# Reshaping an antibody against an Ig-like domain of VSIG10L2

The antibody in this study covers a patch of strands and loops on an Ig-like domain of human V-set and immunoglobulin domain-containing protein 10-like 2 (VSIG10L2). The surface combines aromatic and aliphatic side chains, several acidic groups and a glycine-rich loop. All structures here are models, and every binding outcome is predicted from them rather than measured.

Target sequence: PQLDVAEPRVSVLEGGEAWLECSLRGGTPPAQLLWLGPQQQKVDPGTSGFMLHPEGAQLRLGIYDADPAHHRGTYQCVARNAVGNSSQSVLLE

Starting antibody Fv: VH: QVQLVESGGGLVQPGGSLRLSCAASGLTISDYWMNWVRQAPGKGLEWVSVIFKRGNTYYADSVKGRFTISRHNSKNTLYLEMNSLRPEDTAVYYCARSSTNRPSVMGVWGQGTTVTVSS VL: DIQLTQSPSSLSASVGDRVTITCQASQDIYLELNWYQQKPGKAPKLLIYDASNLQTGVPSRFSASGSGTDFTFTISSLQPEDIATYYCQHLFSYPKIKLTFGGGTKVEIK

This is the structural model for those sequences.
């Protein structure tokens, strides 16, 4: 699977909000998107400070009430299907 | 024992102002996301506003620009300052505490205070 | 627009009946739907969070399921004390923070 992230680096103020965006590129075999957090943990809906917003071939990861201790770091968008996985990284600072 | 108690409701004329208070005991409000939710007579629940732990505030479109949510941490009290009141603001106003890591999950509610906006 | 649609708006059932309420979200919300009970004259009370998790102290006759856009709330054996209005609720975060309740379902004993 092929994917793109909207911004490789995103800045957010403490207490603020930010969105990380990831899209499947056209012509890619059907795949599911997911986000990995800064400790390589899968982001599930309801995880503290995170929300997921799927829209078509795109998956947005929302960070709200930003906490430098828990939210700063490198995130990965992962595309997964029967053929394999691929990923792209976004740095949140 | 965790408790939220609203006060400050009353009768006010259209265009008027009112400040609601929500006193908390058994919990520290700055550790939580705090909400105002209202219910017009005979109607369903309508979210009004939230203040996040780190101070950011958000409002329903119907009240944005007229209402201000705030808190006083040393008094452990949440406030809703309501200006330019309209008859459709008539409702019971509840304060509610969200969990520390799930802002949508409101597990603790006050008993409500009634605001009536009428000539 | 961002909304939750609850059905039915009201229902009547006998003590012991199975009661089912549905909530449909205008967009995929994964499992992030909560259910509240509001008895006449009282504040709302959280029953279920994140689609299916029963809040501590809530009787086991209450349950819920669903994911994505379609959610179901069930009372397995209706009791007289279950007379209330039930609300689904979600926090929408895109394009902006907005908490939304469904329209409510009034449950009565016939």

Numbering runs sequentially along each chain, without an antibody numbering scheme. Antibody residues are labeled heavy-chain or light-chain, and unlabeled residues belong to the target. Each mutant is compared with the parent, meaning the best design so far.

## Heavy-chain Phe52→Met and Lys53→Phe

As a result of heavy-chain Phe52→Met and Lys53→Phe, much of the predicted affinity is lost. In the parent's CDR-H2, the phenylalanine rests against Tyr64 and Asp65, and the lysine's backbone hydrogen-bonds to Asp65. The mutant cannot be placed reliably on the target, so its contacts offer no explanation.

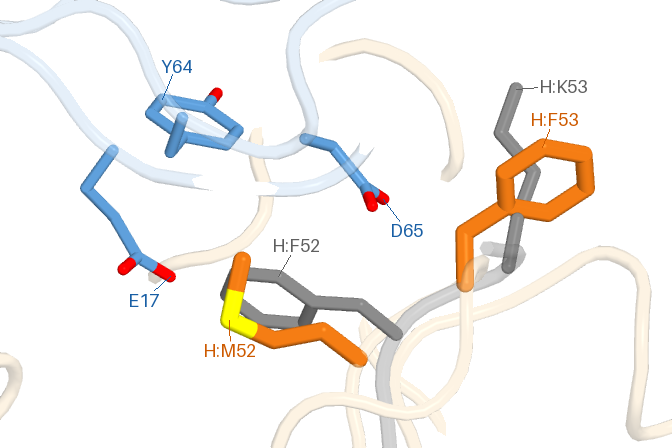
Heavy-chain Phe52→Met and Lys53→Phe near Tyr64 and Asp65, with old side chains gray, new ones orange and target residues blue. Each close-up shows one of several predicted models, with close polar atoms joined by dashes; the text counts only contacts that most of the models share.

## Heavy-chain Tyr58→Glu and light-chain Tyr94→Glu

Relative to the parent, heavy-chain Tyr58→Glu with light-chain Tyr94→Glu makes the predicted interaction far weaker. The first tyrosine hydrogen-bonds to Glu17, while the second, in CDR-L3, lies against Trp19, His53 and Arg60. No dependable binding orientation emerges. Losing both rings and putting a negative charge near Glu17 are plausible causes.

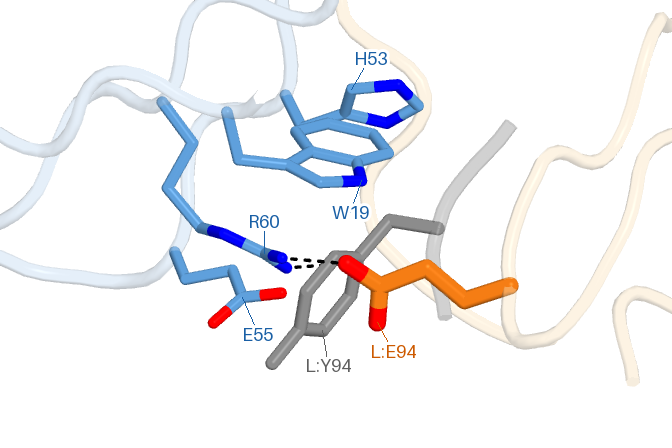
Light-chain Tyr94→Glu with Trp19, His53 and Arg60.

## Heavy-chain Asn101→Ser and light-chain Tyr94→Asp

Put simply, heavy-chain Asn101→Ser and light-chain Tyr94→Asp make the antibody stick less tightly in the model. The serine, in CDR-H3, trades packing on Ser48 for a backbone hydrogen bond to it. The aspartate forms a salt bridge with Arg60 and still touches Trp19, but loses His53. A charge pair may be poor compensation for a broad aromatic surface.

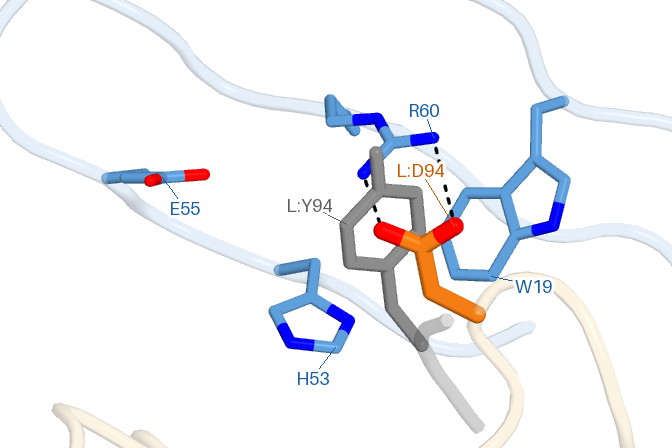
Light-chain Tyr94→Asp with Trp19, His53 and Arg60.

## Heavy-chain Phe52→Tyr and Tyr58→Asp, light-chain Gln27→Trp

Looking at heavy-chain Phe52→Tyr and Tyr58→Asp with light-chain Gln27→Trp, the predicted binding verdict is strongly unfavorable. The parent uses these positions to reach Tyr64 and Asp65, Glu17, and His53, respectively. The mutant's placement is uncertain, though an acid facing Glu17 is again a suspect.

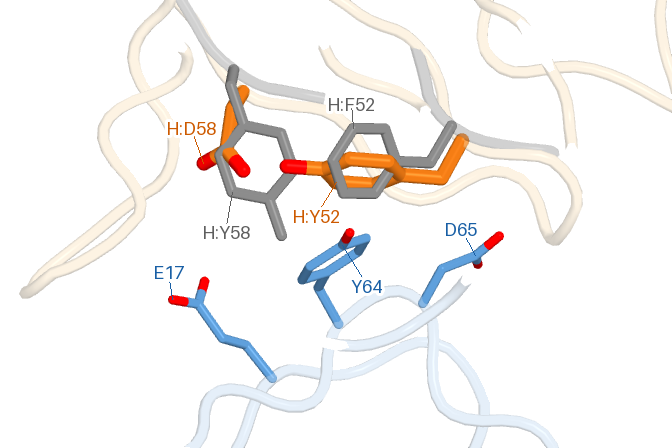
Heavy-chain Phe52→Tyr and Tyr58→Asp with Glu17, Tyr64 and Asp65.

## Heavy-chain Arg102→Gly, light-chain Tyr30→Lys and Tyr94→Asp

The antibody is altered by heavy-chain Arg102→Gly and light-chain Tyr30→Lys and Tyr94→Asp. Its predicted grip is thereby greatly loosened. The arginine only grazes the target, but light-chain Tyr30 in CDR-L1 covers Pro45, Leu52 and Pro54, a nonpolar patch that probably suits a charged residue poorly. Without a trustworthy complex, the loss cannot be divided among the substitutions.

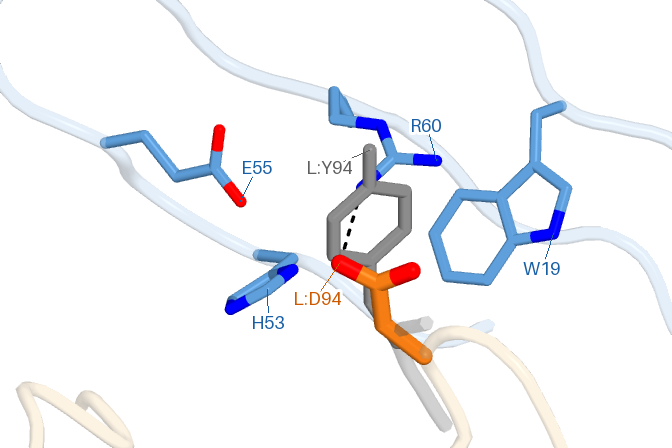
Light-chain Tyr94→Asp beside Trp19, His53 and Arg60.

## Heavy-chain Phe52→Leu and Arg54→Lys

The pairing of heavy-chain Phe52→Leu and Arg54→Lys is worth a look, because it leaves predicted binding about where it was. Leucine keeps the phenylalanine's contacts with Tyr64 and Asp65. Lysine retains the backbone hydrogen bond to Asp65, but exchanges the arginine's salt bridges with Asp65 and Asp67 for one with Glu14. This acidic region seems to offer a positive charge alternative partners. The starting design remains the parent.

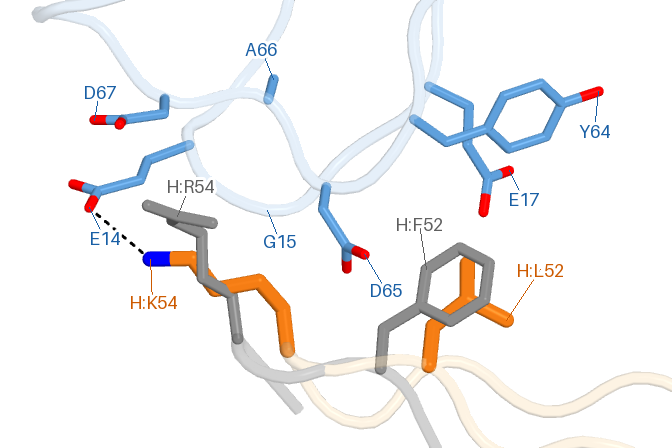
Heavy-chain Arg54→Lys and Phe52→Leu with Glu14, Tyr64, Asp65 and Asp67.

## Heavy-chain Asn101→Pro and Pro103→His

As a result of heavy-chain Asn101→Pro and Pro103→His, predicted affinity is gained. The new proline touches Thr47, where asparagine touched Ser48. The old proline rested on Tyr64, whereas histidine lies along the glycine-rich loop and Met51, hydrogen-bonding to the backbone of Gly46, Thr47 and Gly49.

Glycines leave a loop's backbone accessible, and replacing proline frees a backbone NH for bonding, which may explain the fit. Heavy-chain Arg102 also gains a salt bridge with Asp44. This mutant becomes the parent.

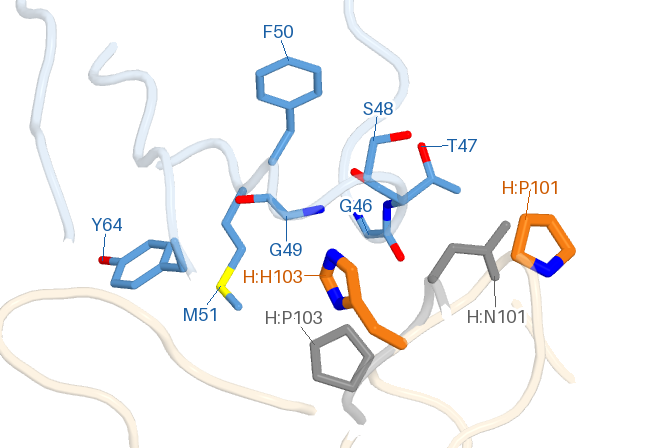
Heavy-chain Pro103→His and Asn101→Pro with the Gly46–Gly49 loop, Met51 and Tyr64.

## Heavy-chain Phe52→Leu and Arg102→Asn

Relative to the parent, heavy-chain Phe52→Leu with Arg102→Asn makes the modeled interaction much weaker. Asparagine merely touches Gly46, giving up the Asp44 salt bridge and a hydrogen bond to the Pro45 backbone. Leucine now hardly reaches Asp65. Since it was tolerated earlier, losing the arginine is the likelier cause.

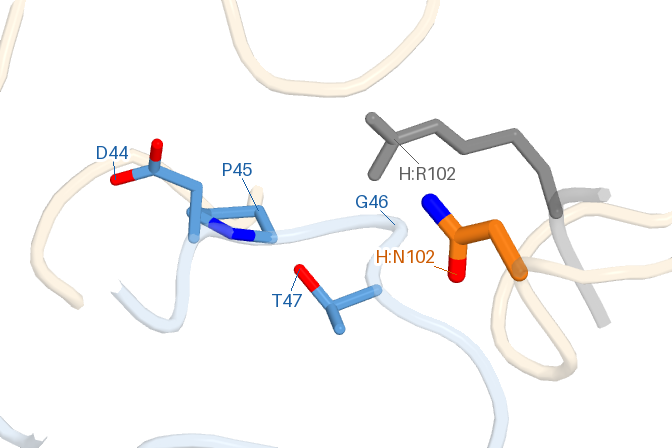
Heavy-chain Arg102→Asn with Asp44, Pro45, Gly46 and Thr47.

## Heavy-chain Trp33→Phe, light-chain Asp28→Ala and Tyr94→Gln

Put simply, heavy-chain Trp33→Phe with light-chain Asp28→Ala and Tyr94→Gln is predicted to make the antibody stick far less tightly. Phenylalanine, in CDR-H1, lacks the indole NH and loses tryptophan's hydrogen bond to Asp65. Alanine keeps the Pro54 contact. Glutamine touches Trp19 and hydrogen-bonds to Arg60, but no longer lies against His53. Either aromatic replacement could be costly.

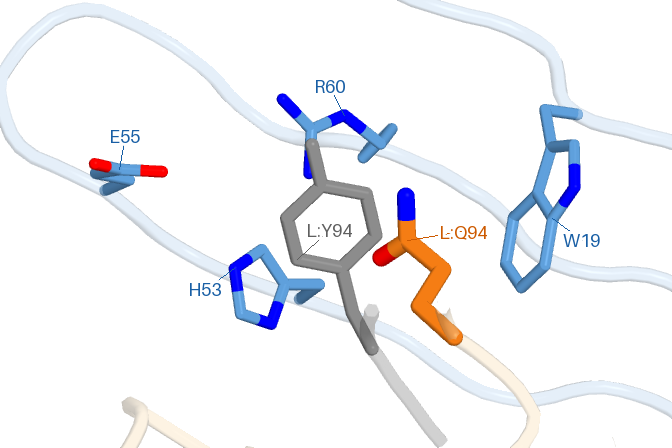
Light-chain Tyr94→Gln with Trp19, His53 and Arg60.

## Heavy-chain His103→Lys and light-chain Ser93→Gly

Looking at heavy-chain His103→Lys and light-chain Ser93→Gly, the computed verdict on binding is favorable. Lysine keeps only a contact with Gly46 from histidine's network. Glycine gives up serine's packing on Met51 and Tyr64, but its backbone now hydrogen-bonds to Trp19 as well as Tyr64.

The antibody shifts on the target, and heavy-chain Arg102 switches from Asp44 to Asp67. The gain may come from this rearrangement, as the local contacts do not readily explain it. Both substitutions carry forward.

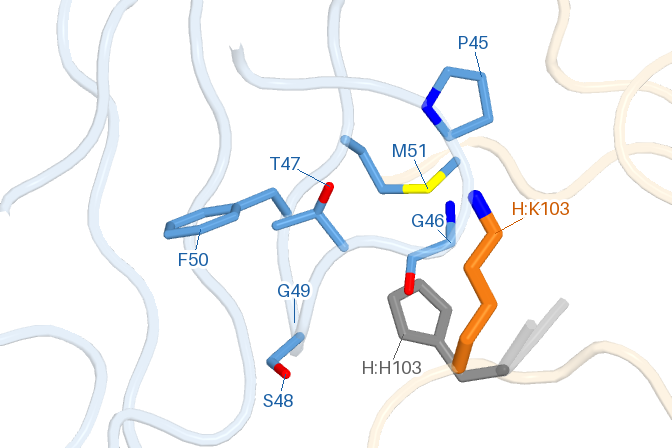
Heavy-chain His103→Lys with the Pro45–Gly49 loop and Met51.

## Heavy-chain Arg102→Lys and Lys103→His, light-chain Tyr30→Leu

The antibody is altered by heavy-chain Arg102→Lys and Lys103→His and light-chain Tyr30→Leu. Its modeled grip is thereby tightened. The new lysine pairs with Asp44, where arginine paired with Asp67, and hydrogen-bonds to the Pro45 backbone. Histidine restores bonds to the backbone of Gly46 and Gly49. Leucine loses tyrosine's contacts with Asp44 and Pro45 but still covers Leu52 and Pro54, suggesting that a smaller nonpolar group suffices there. No substitution can be credited alone, and all three enter the new parent.

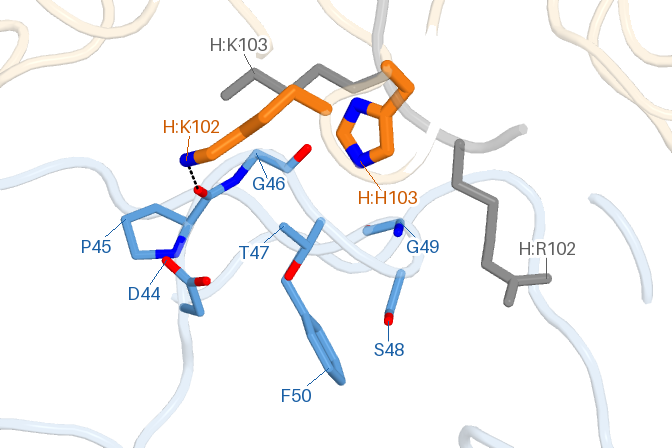
Heavy-chain Arg102→Lys and Lys103→His along Asp44–Gly49, with the old antibody laid onto the new pose.

## Heavy-chain Lys102→Ser and light-chain Tyr94→Gln

The pairing of heavy-chain Lys102→Ser and light-chain Tyr94→Gln is worth a look, because it severely impairs predicted binding. Serine touches Ser48 but forfeits the Asp44 salt bridge. Glutamine hydrogen-bonds to Arg60, yet again loses His53. Both changes echo earlier losses, and either may be responsible.

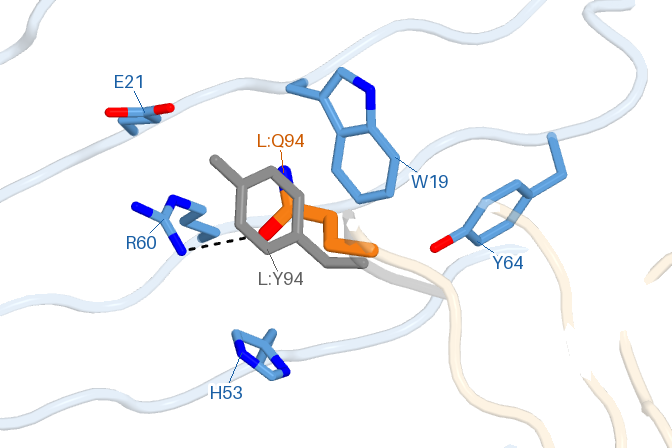
Light-chain Tyr94→Gln among Trp19, His53 and Arg60.

## Heavy-chain Phe52→Leu and light-chain Ile97→Leu

As a result of heavy-chain Phe52→Leu and light-chain Ile97→Leu, predicted affinity is neither appreciably gained nor lost. The heavy-chain leucine adds Tyr64 to its Asp65 contact, and the light-chain leucine adds Met51 to its Tyr64 contact. Meanwhile, heavy-chain Arg54 loses its salt bridge to Asp65, perhaps offsetting the extra packing. The parent is retained.

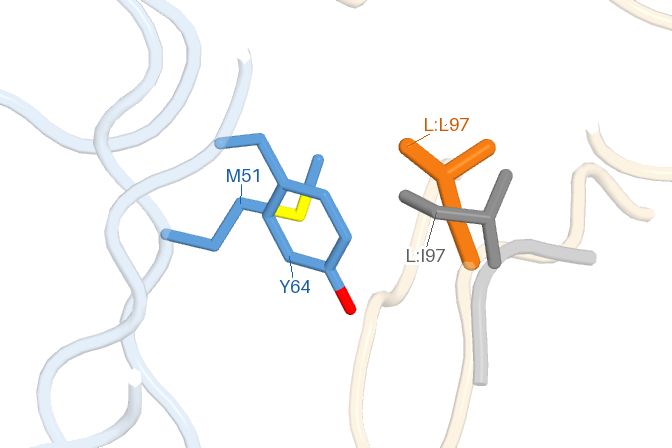
Light-chain Ile97→Leu with Met51 and Tyr64.

## Heavy-chain Arg54→Thr, light-chain Leu91→Phe and Gly93→Pro

Relative to the parent, heavy-chain Arg54→Thr with light-chain Leu91→Phe and Gly93→Pro makes the predicted interaction far weaker. Threonine only brushes Gly15, Gly16 and Glu17, abandoning the salt bridges to Asp65 and Asp67. Phenylalanine touches Met51, as leucine did. Proline meets Trp19, Met51 and His53 but loses glycine's backbone bond to Tyr64. The antibody shifts, and the lost polar anchors probably outweigh the new packing.

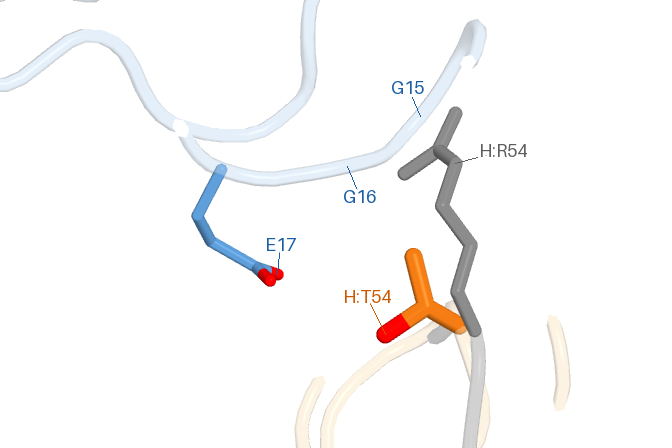
Heavy-chain Arg54→Thr near Gly15, Gly16 and Glu17, with the old antibody laid onto the new pose.

## Heavy-chain Phe52→Leu and His103→Asn

Put simply, heavy-chain Phe52→Leu and His103→Asn make the antibody stick less tightly in the model. Leucine again touches Tyr64 and Asp65, while heavy-chain Arg54 loses its Asp65 salt bridge, as also happened in a neutral mutant. That points toward the asparagine, which keeps only the backbone-to-backbone bond with Gly46 and none of histidine's packing.

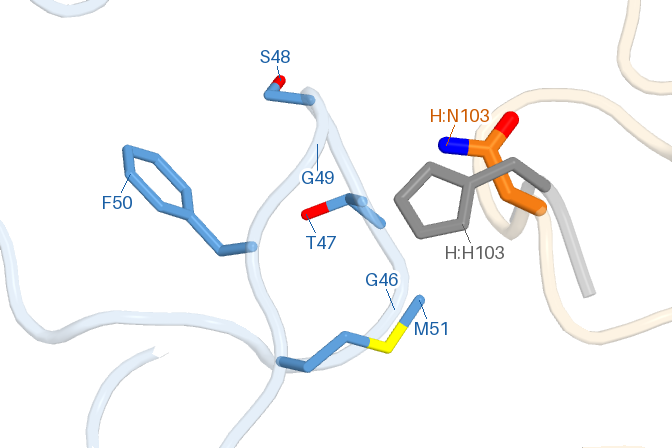
Heavy-chain His103→Asn with the Gly46–Gly49 loop and Met51.

## The final design

The best design carries heavy-chain Asn101→Pro, Arg102→Lys and Pro103→His, with light-chain Tyr30→Leu and Ser93→Gly. It is predicted to bind far better than the starting antibody, although its modeled interface is only moderately certain.

Final sequences: VH: QVQLVESGGGLVQPGGSLRLSCAASGLTISDYWMNWVRQAPGKGLEWVSVIFKRGNTYYADSVKGRFTISRHNSKNTLYLEMNSLRPEDTAVYYCARSSTPKHSVMGVWGQGTTVTVSS VL: DIQLTQSPSSLSASVGDRVTITCQASQDILLELNWYQQKPGKAPKLLIYDASNLQTGVPSRFSASGSGTDFTFTISSLQPEDIATYYCQHLFGYPKIKLTFGGGTKVEIK

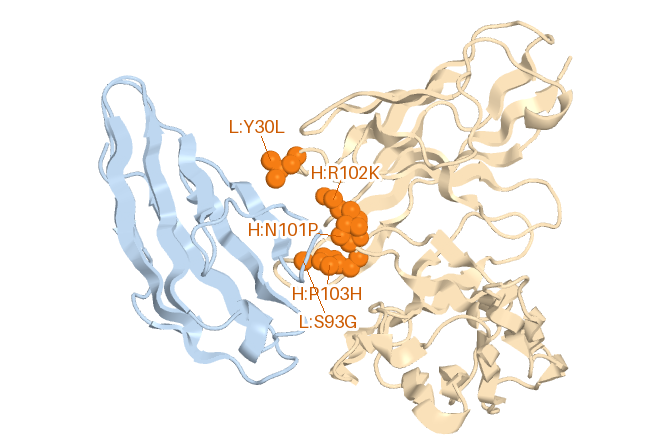
The final complex, with the target pale blue, the antibody pale orange and side chains that differ from the start as orange spheres.

## What this target wants

Because the substitutions came in groups, these preferences are inferences. Around Asp65 and Asp67, the predictions favor a hydrogen-bonding tryptophan at heavy-chain 33 and a positive residue at heavy-chain 54. Heavy-chain 52 can accommodate phenylalanine or leucine.

Along the Asp44–Gly49 loop, they favor proline at heavy-chain 101, a long positive side chain at heavy-chain 102, and histidine at heavy-chain 103 to engage the target backbone. Lysine at that last position also appears in an improved mutant.

On the strands, they favor tyrosine at light-chain 94 against Trp19, His53 and Arg60, and tyrosine at heavy-chain 58 beside Glu17. Light-chain 30 suits a hydrophobic group over Leu52 and Pro54, and light-chain 93 suits glycine, with its backbone free to bond to Tyr64.

The predictions argue against acids facing Glu17, short neutral replacements for the positive anchors, and trading the light-chain Tyr94 ring for a polar side chain, even one that bonds to Arg60.